The target is a bacterial protein containing a DUF2288 domain.

Target sequence: MPDLRAELIANLDESEWEWLIPHVKRDAVILVTPKLNLLDVGIAIAGDKISEVQQWIDQQLLAKPSTVQLGEWNANPNKRFSTLIIQPYVLIQEIPTTSE

The site combines helices, strands and loops, with hydrophobic side chains lying among charged and polar ones. The binder is a nanobody (VHH) of 125 residues, and numbering runs sequentially along each chain, not by an antibody scheme.

Starting binder sequence: EVQLVESGGGVVQPGRSLRLSCAASGFLISLSTMHWVRQAPGKGLEWIGNIPGWSNINYNPSLKSLVTISRDDSTNTLYLQMNSLRAEDTAIYYCARTDPLSTYDPYDIDSMAYWGKGTLVTVSS

The predicted pose of the binder on its target:
């Protein structure tokens, strides 16, 4: 398990929405709530932490992007996300903006 | 612990249909790429198809008209429906799971780190 965290850190990246569109079309994107740490979620999924992952899904902390979100992001294809690939998925998390 | 247990094999007459099951434990099949693979007597492994999480199901083109893969996430169970069975469909049928950290192509047998013990299907009159 210690090697798992190091391996996943190496795969953590940032991507623009435009890069993510093909993955959304194949239903391979999991949106991770800002309440959770993306790397910790990736470790839990890859490590088969069934109860923890299922609880997050049930609470909508992990979900497919909504149609409303997709519409917003399609209008701004340069929007950036933190990304982590856990086959078959690309886990994404919105990078907070400083504007309100 | 990851475990995969196939069932539903047996002796079936040509032209009939059969549904195989793969009960999974120790992981969520909805978050995995799951495969069906078979091995006829004296032959190599033949990939049947897969279901990669929420994505579309993919089939070996030579088998696509004869088989249907499905999944029940509430029971964590993978299914293979086979129709119009022929003698050449006699094989051991395996379910398999891609390693979530694999760098191999998800269709590559080398990506399949977890296998069941298989269930034998014999198509015979």
């Amino acid at each position: 398990m210690p090697d798992l965290r190091a391996e996943l850190i190496a795969n953590l990246d940032e991507s623009e929405w435009e890069w993510l569109i093909p993955h959304v079309k194949r239903d391979a994107v999991i949106l991770v709530t800002p309440k959770l740490n993306l790397l910790d979620v990736g470790i839990a999924i890859a490590g088969d932490k069934i109860s923890e992952v299922q609880q997050w899904i049930d609470q909508q902390l992990l979900a497919k992007p909504s149609t409303v979100q997709l519409g917003e992001w399609n209008a701004n294809p340069n929007k950036r996300f933190s990304t982590l690939i856990i086959q078959p998925y690309v886990l994404i998390q919105e990078i907070p903006t400083t504007s309100e | 612990e990851v475990q995969l247990v196939e069932s539903g094999g047996g002796v079936v007459q040509p032209g009939r249909s059969l549904r195989l099951s793969c009960a999974a434990s120790g992981f969520l099949i909805s978050l995995s790429t799951m495969h069906w693979v078979r091995q006829a007597p004296g032959k190599g492994l033949e990939w049947i198809g897969n279901i990669p999480g929420w994505s579309n199901i993919n089939y070996n083109p030579s088998l696509k008209s004869l088989v249907t893969i499905s999944r029940d996430d509430s029971t964590n169970t993978l299914y293979l429906q086979m129709n119009s069975l022929r003698a050449e469909d006699t094989a051991i049928y395996y379910c398999a799971r891609t390693d979530p950290l694999s760098t191999y192509d998800p269709y590559d047998i080398d990506s399949m780190a977890y296998w069941g013990k298989g269930t034998l299907v014999t198509v015979s009159s």

None of these binders has been made or tested: structures and outcomes alike are computed. Each step is compared with the reference, the best design so far, which at first is the starting binder.

Step 1. Binder Y104, in CDR3, has no steady contact with the target. True or false: Y104->R would cost the binder some of its binding.

Prediction: False; binding stays about the same, and the reference is kept. R104 only grazes target Q87, so this side chain probably contributes little.

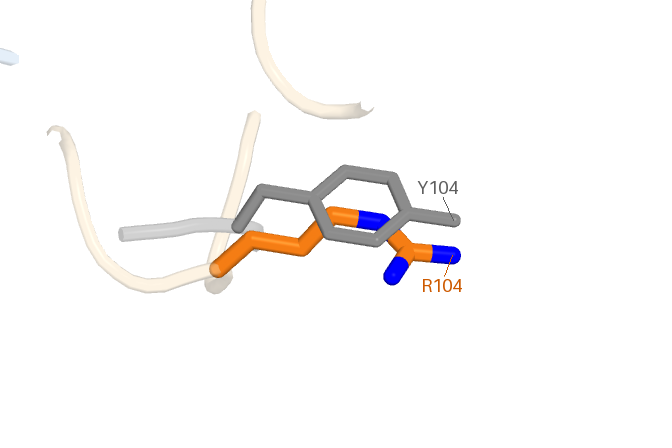
Close-up of Y104->R, with the old side chain gray and the new one orange; target residues, blue in close-ups, are too distant to be drawn here. Throughout, dashed lines are the polar contacts of just the one model drawn; the discussion ignores those that don't recur across predictions.

Step 2. Binder G26, in CDR1, lightly touches target D48 and I50. What happens to binding if G26->P is introduced?

Prediction: Binding decreases, and the change is dropped. The variant has no reliable pose. Proline restricts the backbone where glycine leaves it free, which may disturb the shape of CDR1.

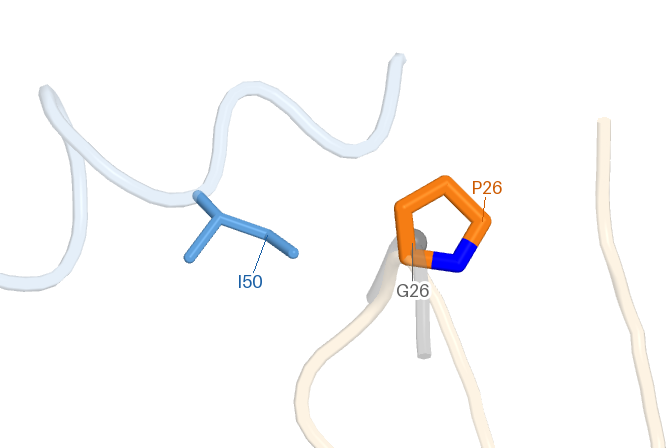
Close-up of G26->P with target I50.

Step 3. Binder T33 (CDR1) and P52 (CDR2) graze target P88, while L101 (CDR3) rests against target L4 and A46. Is T33->L + P52->F + L101->Y expected to strengthen or weaken binding?

Prediction: It weakens binding, so the reference stands. No dependable pose emerges. Three larger side chains may crowd the interface, but this step cannot assign blame to any one.

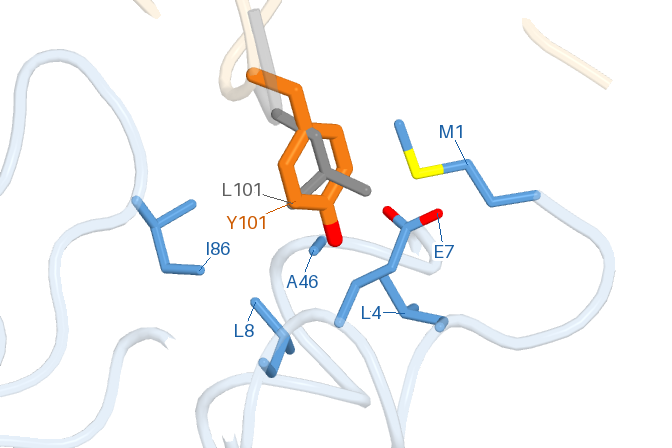
Close-up of L101->Y with target M1, L4, E7, L8, A46 and I86.

Step 4. Binder W54, in CDR2, lies against target D27, I30, K64 and Y89, and hydrogen-bonds to Y89 through both backbone and side chain. Does W54->P make this a weaker binder?

Prediction: Yes, weaker, and W54 stays. The variant cannot be placed with confidence. Proline lacks both the broad indole ring and a backbone NH, so it probably cannot replace tryptophan's packing and hydrogen bonding.

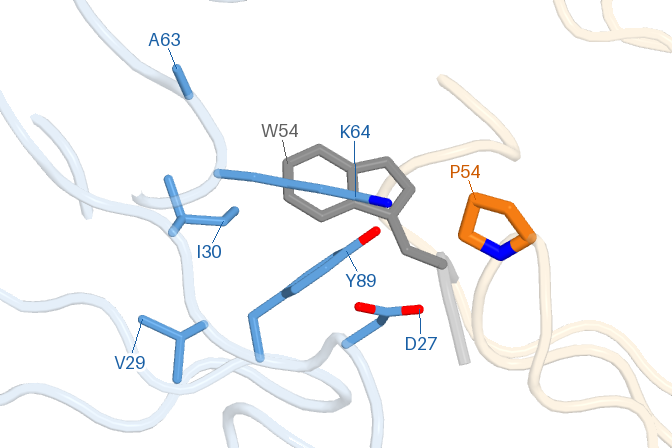
Close-up of W54->P, laid onto the reference pose, with target D27, V29, I30, A63, K64 and Y89.

Step 5. Binder S32 (CDR1) brushes target P88. In CDR2, W54 meets target D27, I30, K64 and Y89, and S55 hydrogen-bonds to the backbone of target R26. Is S32->I + W54->Q + S55->N favourable or unfavourable for binding?

Prediction: Strongly unfavourable, and none of the changes is kept. The pose is uncertain. Loss of the tryptophan ring is a plausible cause, in line with step 4, although the other changes may contribute.

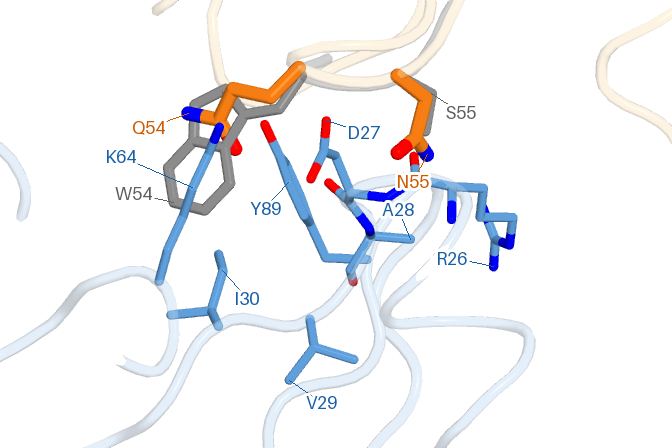
Close-up of W54->Q + S55->N, laid onto the reference pose, with target R26, D27, A28, V29, I30, K64 and Y89.

Step 6. Binder F27, in CDR1, sits against target D48. What is the likely effect of F27->W?

Prediction: Likely a large loss in binding, so F27 remains. There is no trustworthy pose to inspect. Tryptophan is also aromatic, but its larger ring system may not fit the space that phenylalanine occupies.

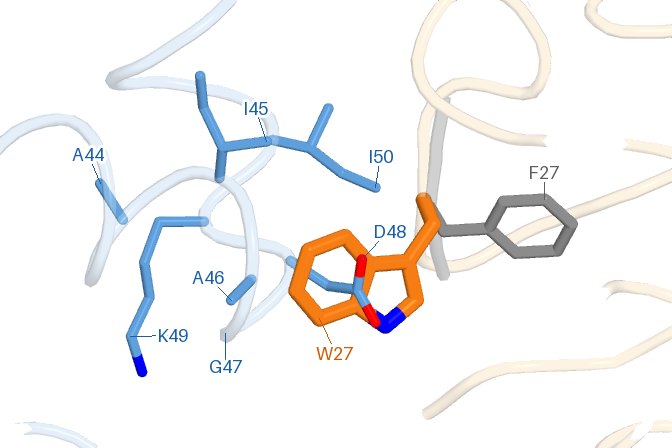
Close-up of F27->W, laid onto the reference pose, with target residues A44 through I50.

Step 7. Binder L31, in CDR1, leans on target Y89. True or false: L31->Y would cost the binder some of its binding.

Prediction: True, binding is reduced, and L31 stays. The variant finds no convincing pose. A longer, rigid side chain with a polar tip may suit this hydrophobic surface less well than leucine.

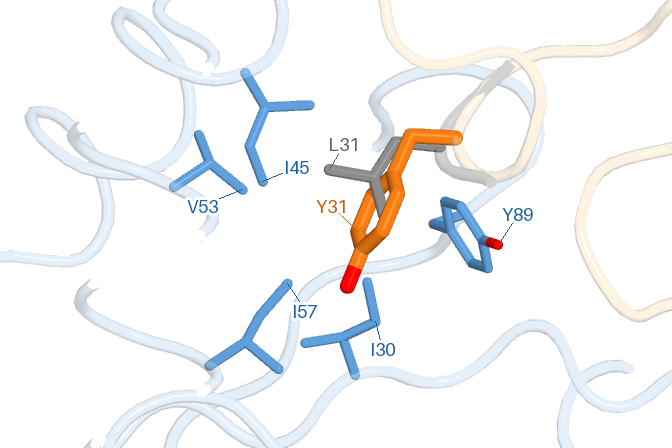
Close-up of L31->Y with target I30, I45, V53, I57 and Y89.

Step 8. The ring of binder F27 contacts target D48 from CDR1. Suppose F27->N is introduced: what happens to binding?

Prediction: Binding decreases sharply, and the reference is unchanged. The pose is again unreliable. Since both larger tryptophan and smaller, polar asparagine fare badly, phenylalanine's size and hydrophobic shape seem to matter, perhaps by supporting the loop.

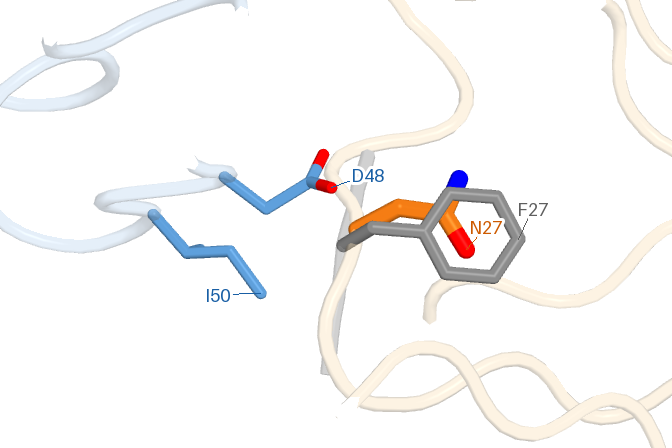
Close-up of F27->N with target D48 and I50.

Step 9. Binder P52, in CDR2, makes only glancing contact with target P88. Is P52->A expected to strengthen or weaken binding?

Prediction: It strengthens binding, and this variant becomes the reference. A52 now settles against target P88. Binder L28 gains packing with target V53, binder L31 with target I45, and the backbone of binder G53 hydrogen-bonds to target Y89. The side-chain hydrogen bonds from binder W54 to target Y89 and from binder S55 to the target R26 backbone are lost. Removing proline's ring may let CDR2 relax and both loops seat more closely.

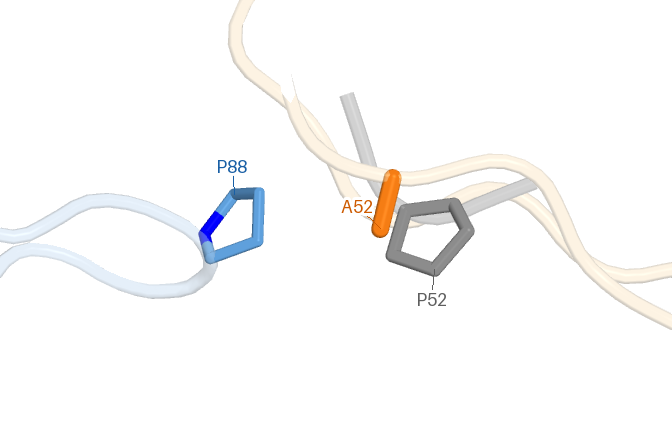
Close-up of P52->A with target P88.

Step 10. In the binder's CDR1, G26 skims target D48 and I50, and T33 skims target P88. Binder S55, in CDR2, now hydrogen-bonds to target D27 through backbone and side chain. Does G26->E + T33->L + S55->D make this a weaker binder?

Prediction: Yes, far weaker, and the set is discarded. L33 packs against target P88, while E26 still hardly touches target D48 and I50. D55 keeps the backbone bond but trades serine's side-chain bond for a negative charge beside target D27. Binder L31 shifts from target I45 to V53, binder L28 loses V53, and binder W54 loses a backbone-to-backbone bond with D27. Repulsion between the aspartates is a plausible contributor, though no change is isolated.

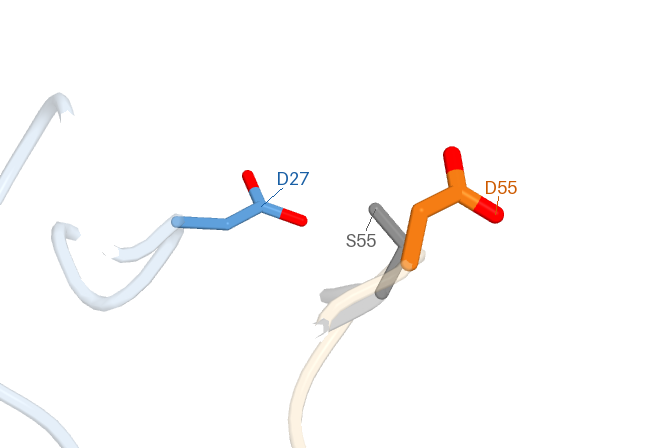
Close-up of S55->D with target D27.

Step 11. Binder L101, in CDR3, rests against the target's helical residues L4 and A46. Is L101->Y on its own favourable or unfavourable for binding?

Prediction: Unfavourable, so L101 is retained. Y101 keeps that packing and adds a hydrogen bond to the backbone of target A46, but binder P100 loses its backbone-to-backbone bond with target Q87. The larger ring may displace the neighbouring backbone, costing more than the new bond returns.

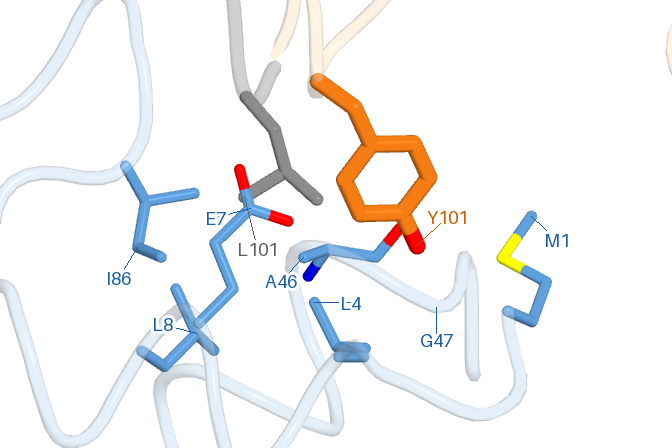
Close-up of L101->Y with target M1, L4, E7, L8, A46, G47 and I86.

Step 12. Binder L28, in CDR1, nestles against target I50 and V53. What is the likely effect of L28->V?

Prediction: Likely a large loss in binding, and L28 stays. No reliable pose is found. Valine is hydrophobic too, but it is shorter and branches next to the backbone, so it may fail to reach this helical patch.

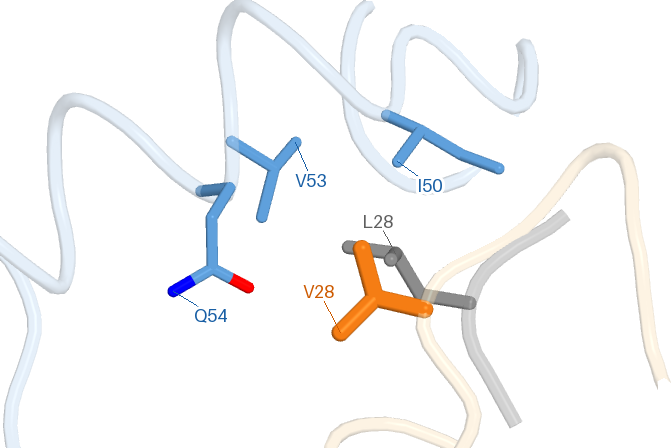
Close-up of L28->V with target I50, V53 and Q54.

Step 13. Binder G53, in CDR2, hydrogen-bonds through its backbone to target Y89. True or false: G53->W would cost the binder some of its binding.

Prediction: True, and the loss is large, so G53 remains. The variant's placement is uncertain. Where the backbone approaches the target this closely, there is probably no room for an indole ring.

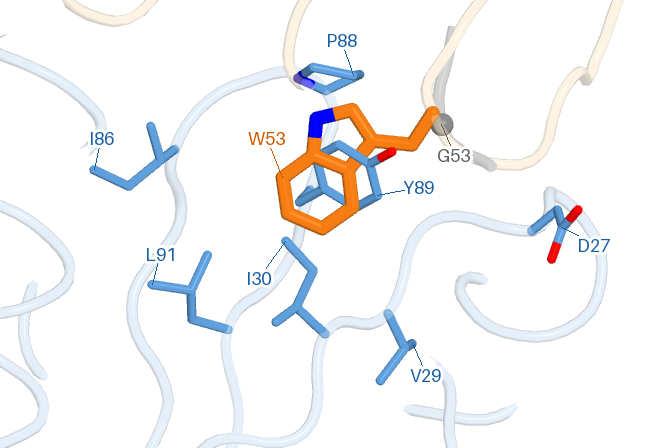
Close-up of G53->W, laid onto the reference pose, with target D27, V29, I30, I86, P88, Y89 and L91.

Step 14. Binder S30, in CDR1, makes a backbone hydrogen bond to target Y89, while Y104 and Y107, in CDR3, have no lasting target contact. What happens to binding with S30->L + Y104->L + Y107->T?

Prediction: Binding increases greatly, and all three changes join A52 in the new reference. L30 keeps the backbone bond, L104 just brushes target Q87, and T107 has no steady contact. The gains lie elsewhere: binder L28 adds packing with target Q54, binder L31 with target V53, and the backbone of binder S102 hydrogen-bonds to target Q87. The loops may seat better, but the changed residues' own contacts do not explain the gain, and none can be credited alone.

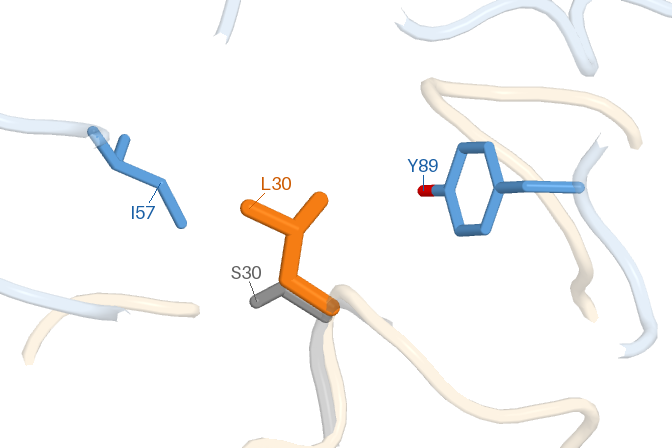
Close-up of S30->L with target I57 and Y89.

Step 15. Binder G53 still bonds to target Y89 through the CDR2 backbone. Is G53->M expected to strengthen or weaken binding?

Prediction: It weakens binding greatly, and the reference holds. No dependable pose results. Flexible methionine fares badly just as rigid tryptophan does, suggesting that this position needs glycine's small size or its backbone freedom.

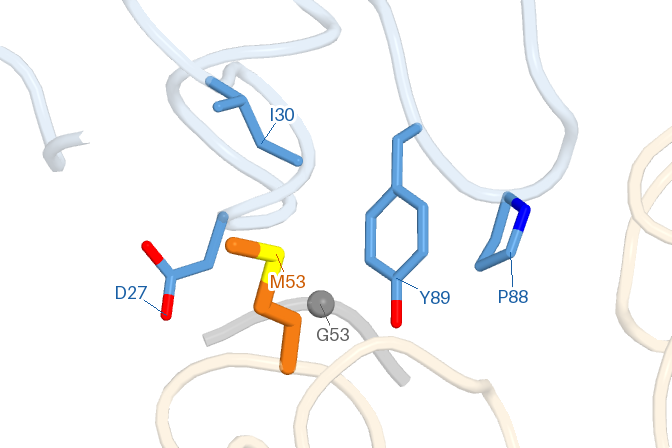
Close-up of G53->M with target D27, I30, P88 and Y89.

Step 16. Binder L104, in CDR3, is in faint contact with target Q87. Does L104->R make this a weaker binder?

Prediction: No, binding is about the same, and the reference keeps L104. R104 makes a backbone hydrogen bond to target Q87 with no clear benefit. As in step 1, the side chain here seems to matter little.

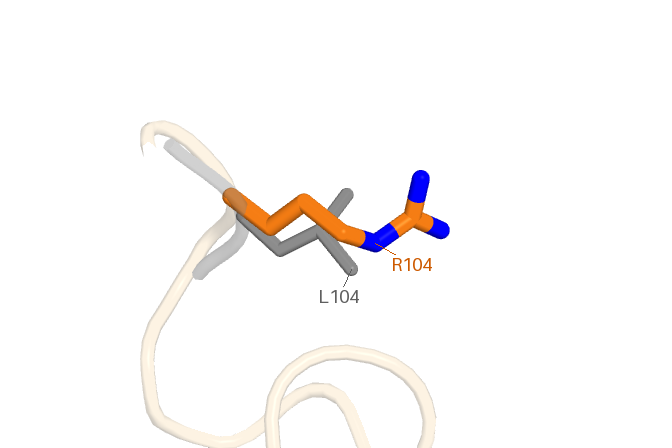
Close-up of L104->R, with no target residue near enough to be drawn.

The best design overall comes from step 14 and carries S30->L + P52->A + Y104->L + Y107->T. It is predicted to bind far better than the starting binder, and its interface is modelled with confidence.

Final binder sequence: EVQLVESGGGVVQPGRSLRLSCAASGFLILLSTMHWVRQAPGKGLEWIGNIAGWSNINYNPSLKSLVTISRDDSTNTLYLQMNSLRAEDTAIYYCARTDPLSTLDPTDIDSMAYWGKGTLVTVSS

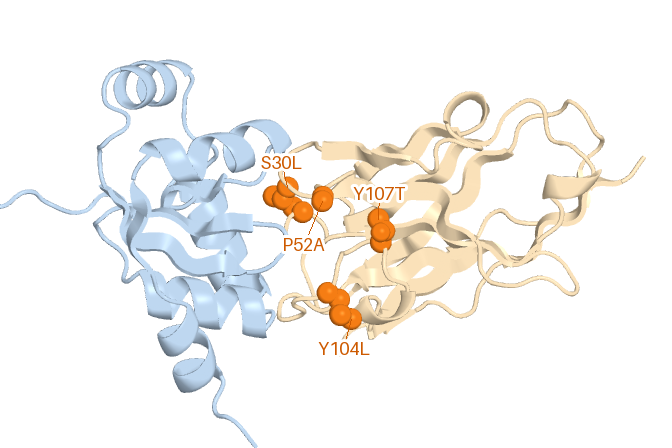
The whole final complex, with the target pale blue, the binder pale orange and the side chains that differ from the start as orange spheres.

The predictions favour a binder that pairs closely fitted hydrophobic side chains with backbone hydrogen bonds. In CDR1, that means F27 against target D48, L28 on target I50, V53 and Q54, and L31 on target I45, V53 and Y89. Binder L30 bonds to Y89 through its backbone, and its leucine is supported only as part of a set with L104 and T107.

In CDR2, they favour small residues followed by a large aromatic one: A52 against target P88, G53 bonding to target Y89, and W54 spanning target D27, I30, A63, K64 and Y89. Beside them, the neutral, polar S55 and N56 hydrogen-bond to target D27 and the target R26 backbone, respectively. In CDR3, R97 forms a salt bridge with target D48, L101 covers target L4, and the backbones of P100 and S102 hold target Q87. Binder N56, R97, P100 and S102 are never varied, so their roles rest on modelled contacts alone.

The predictions disfavour proline at binder positions 26 and 54, bulk at 53, tyrosine at 31 or 101, and probably a negative charge beside target D27. Binder position 104 tolerates arginine, but at 27 and 28 even the seemingly conservative F27->W and L28->V carry a large predicted cost.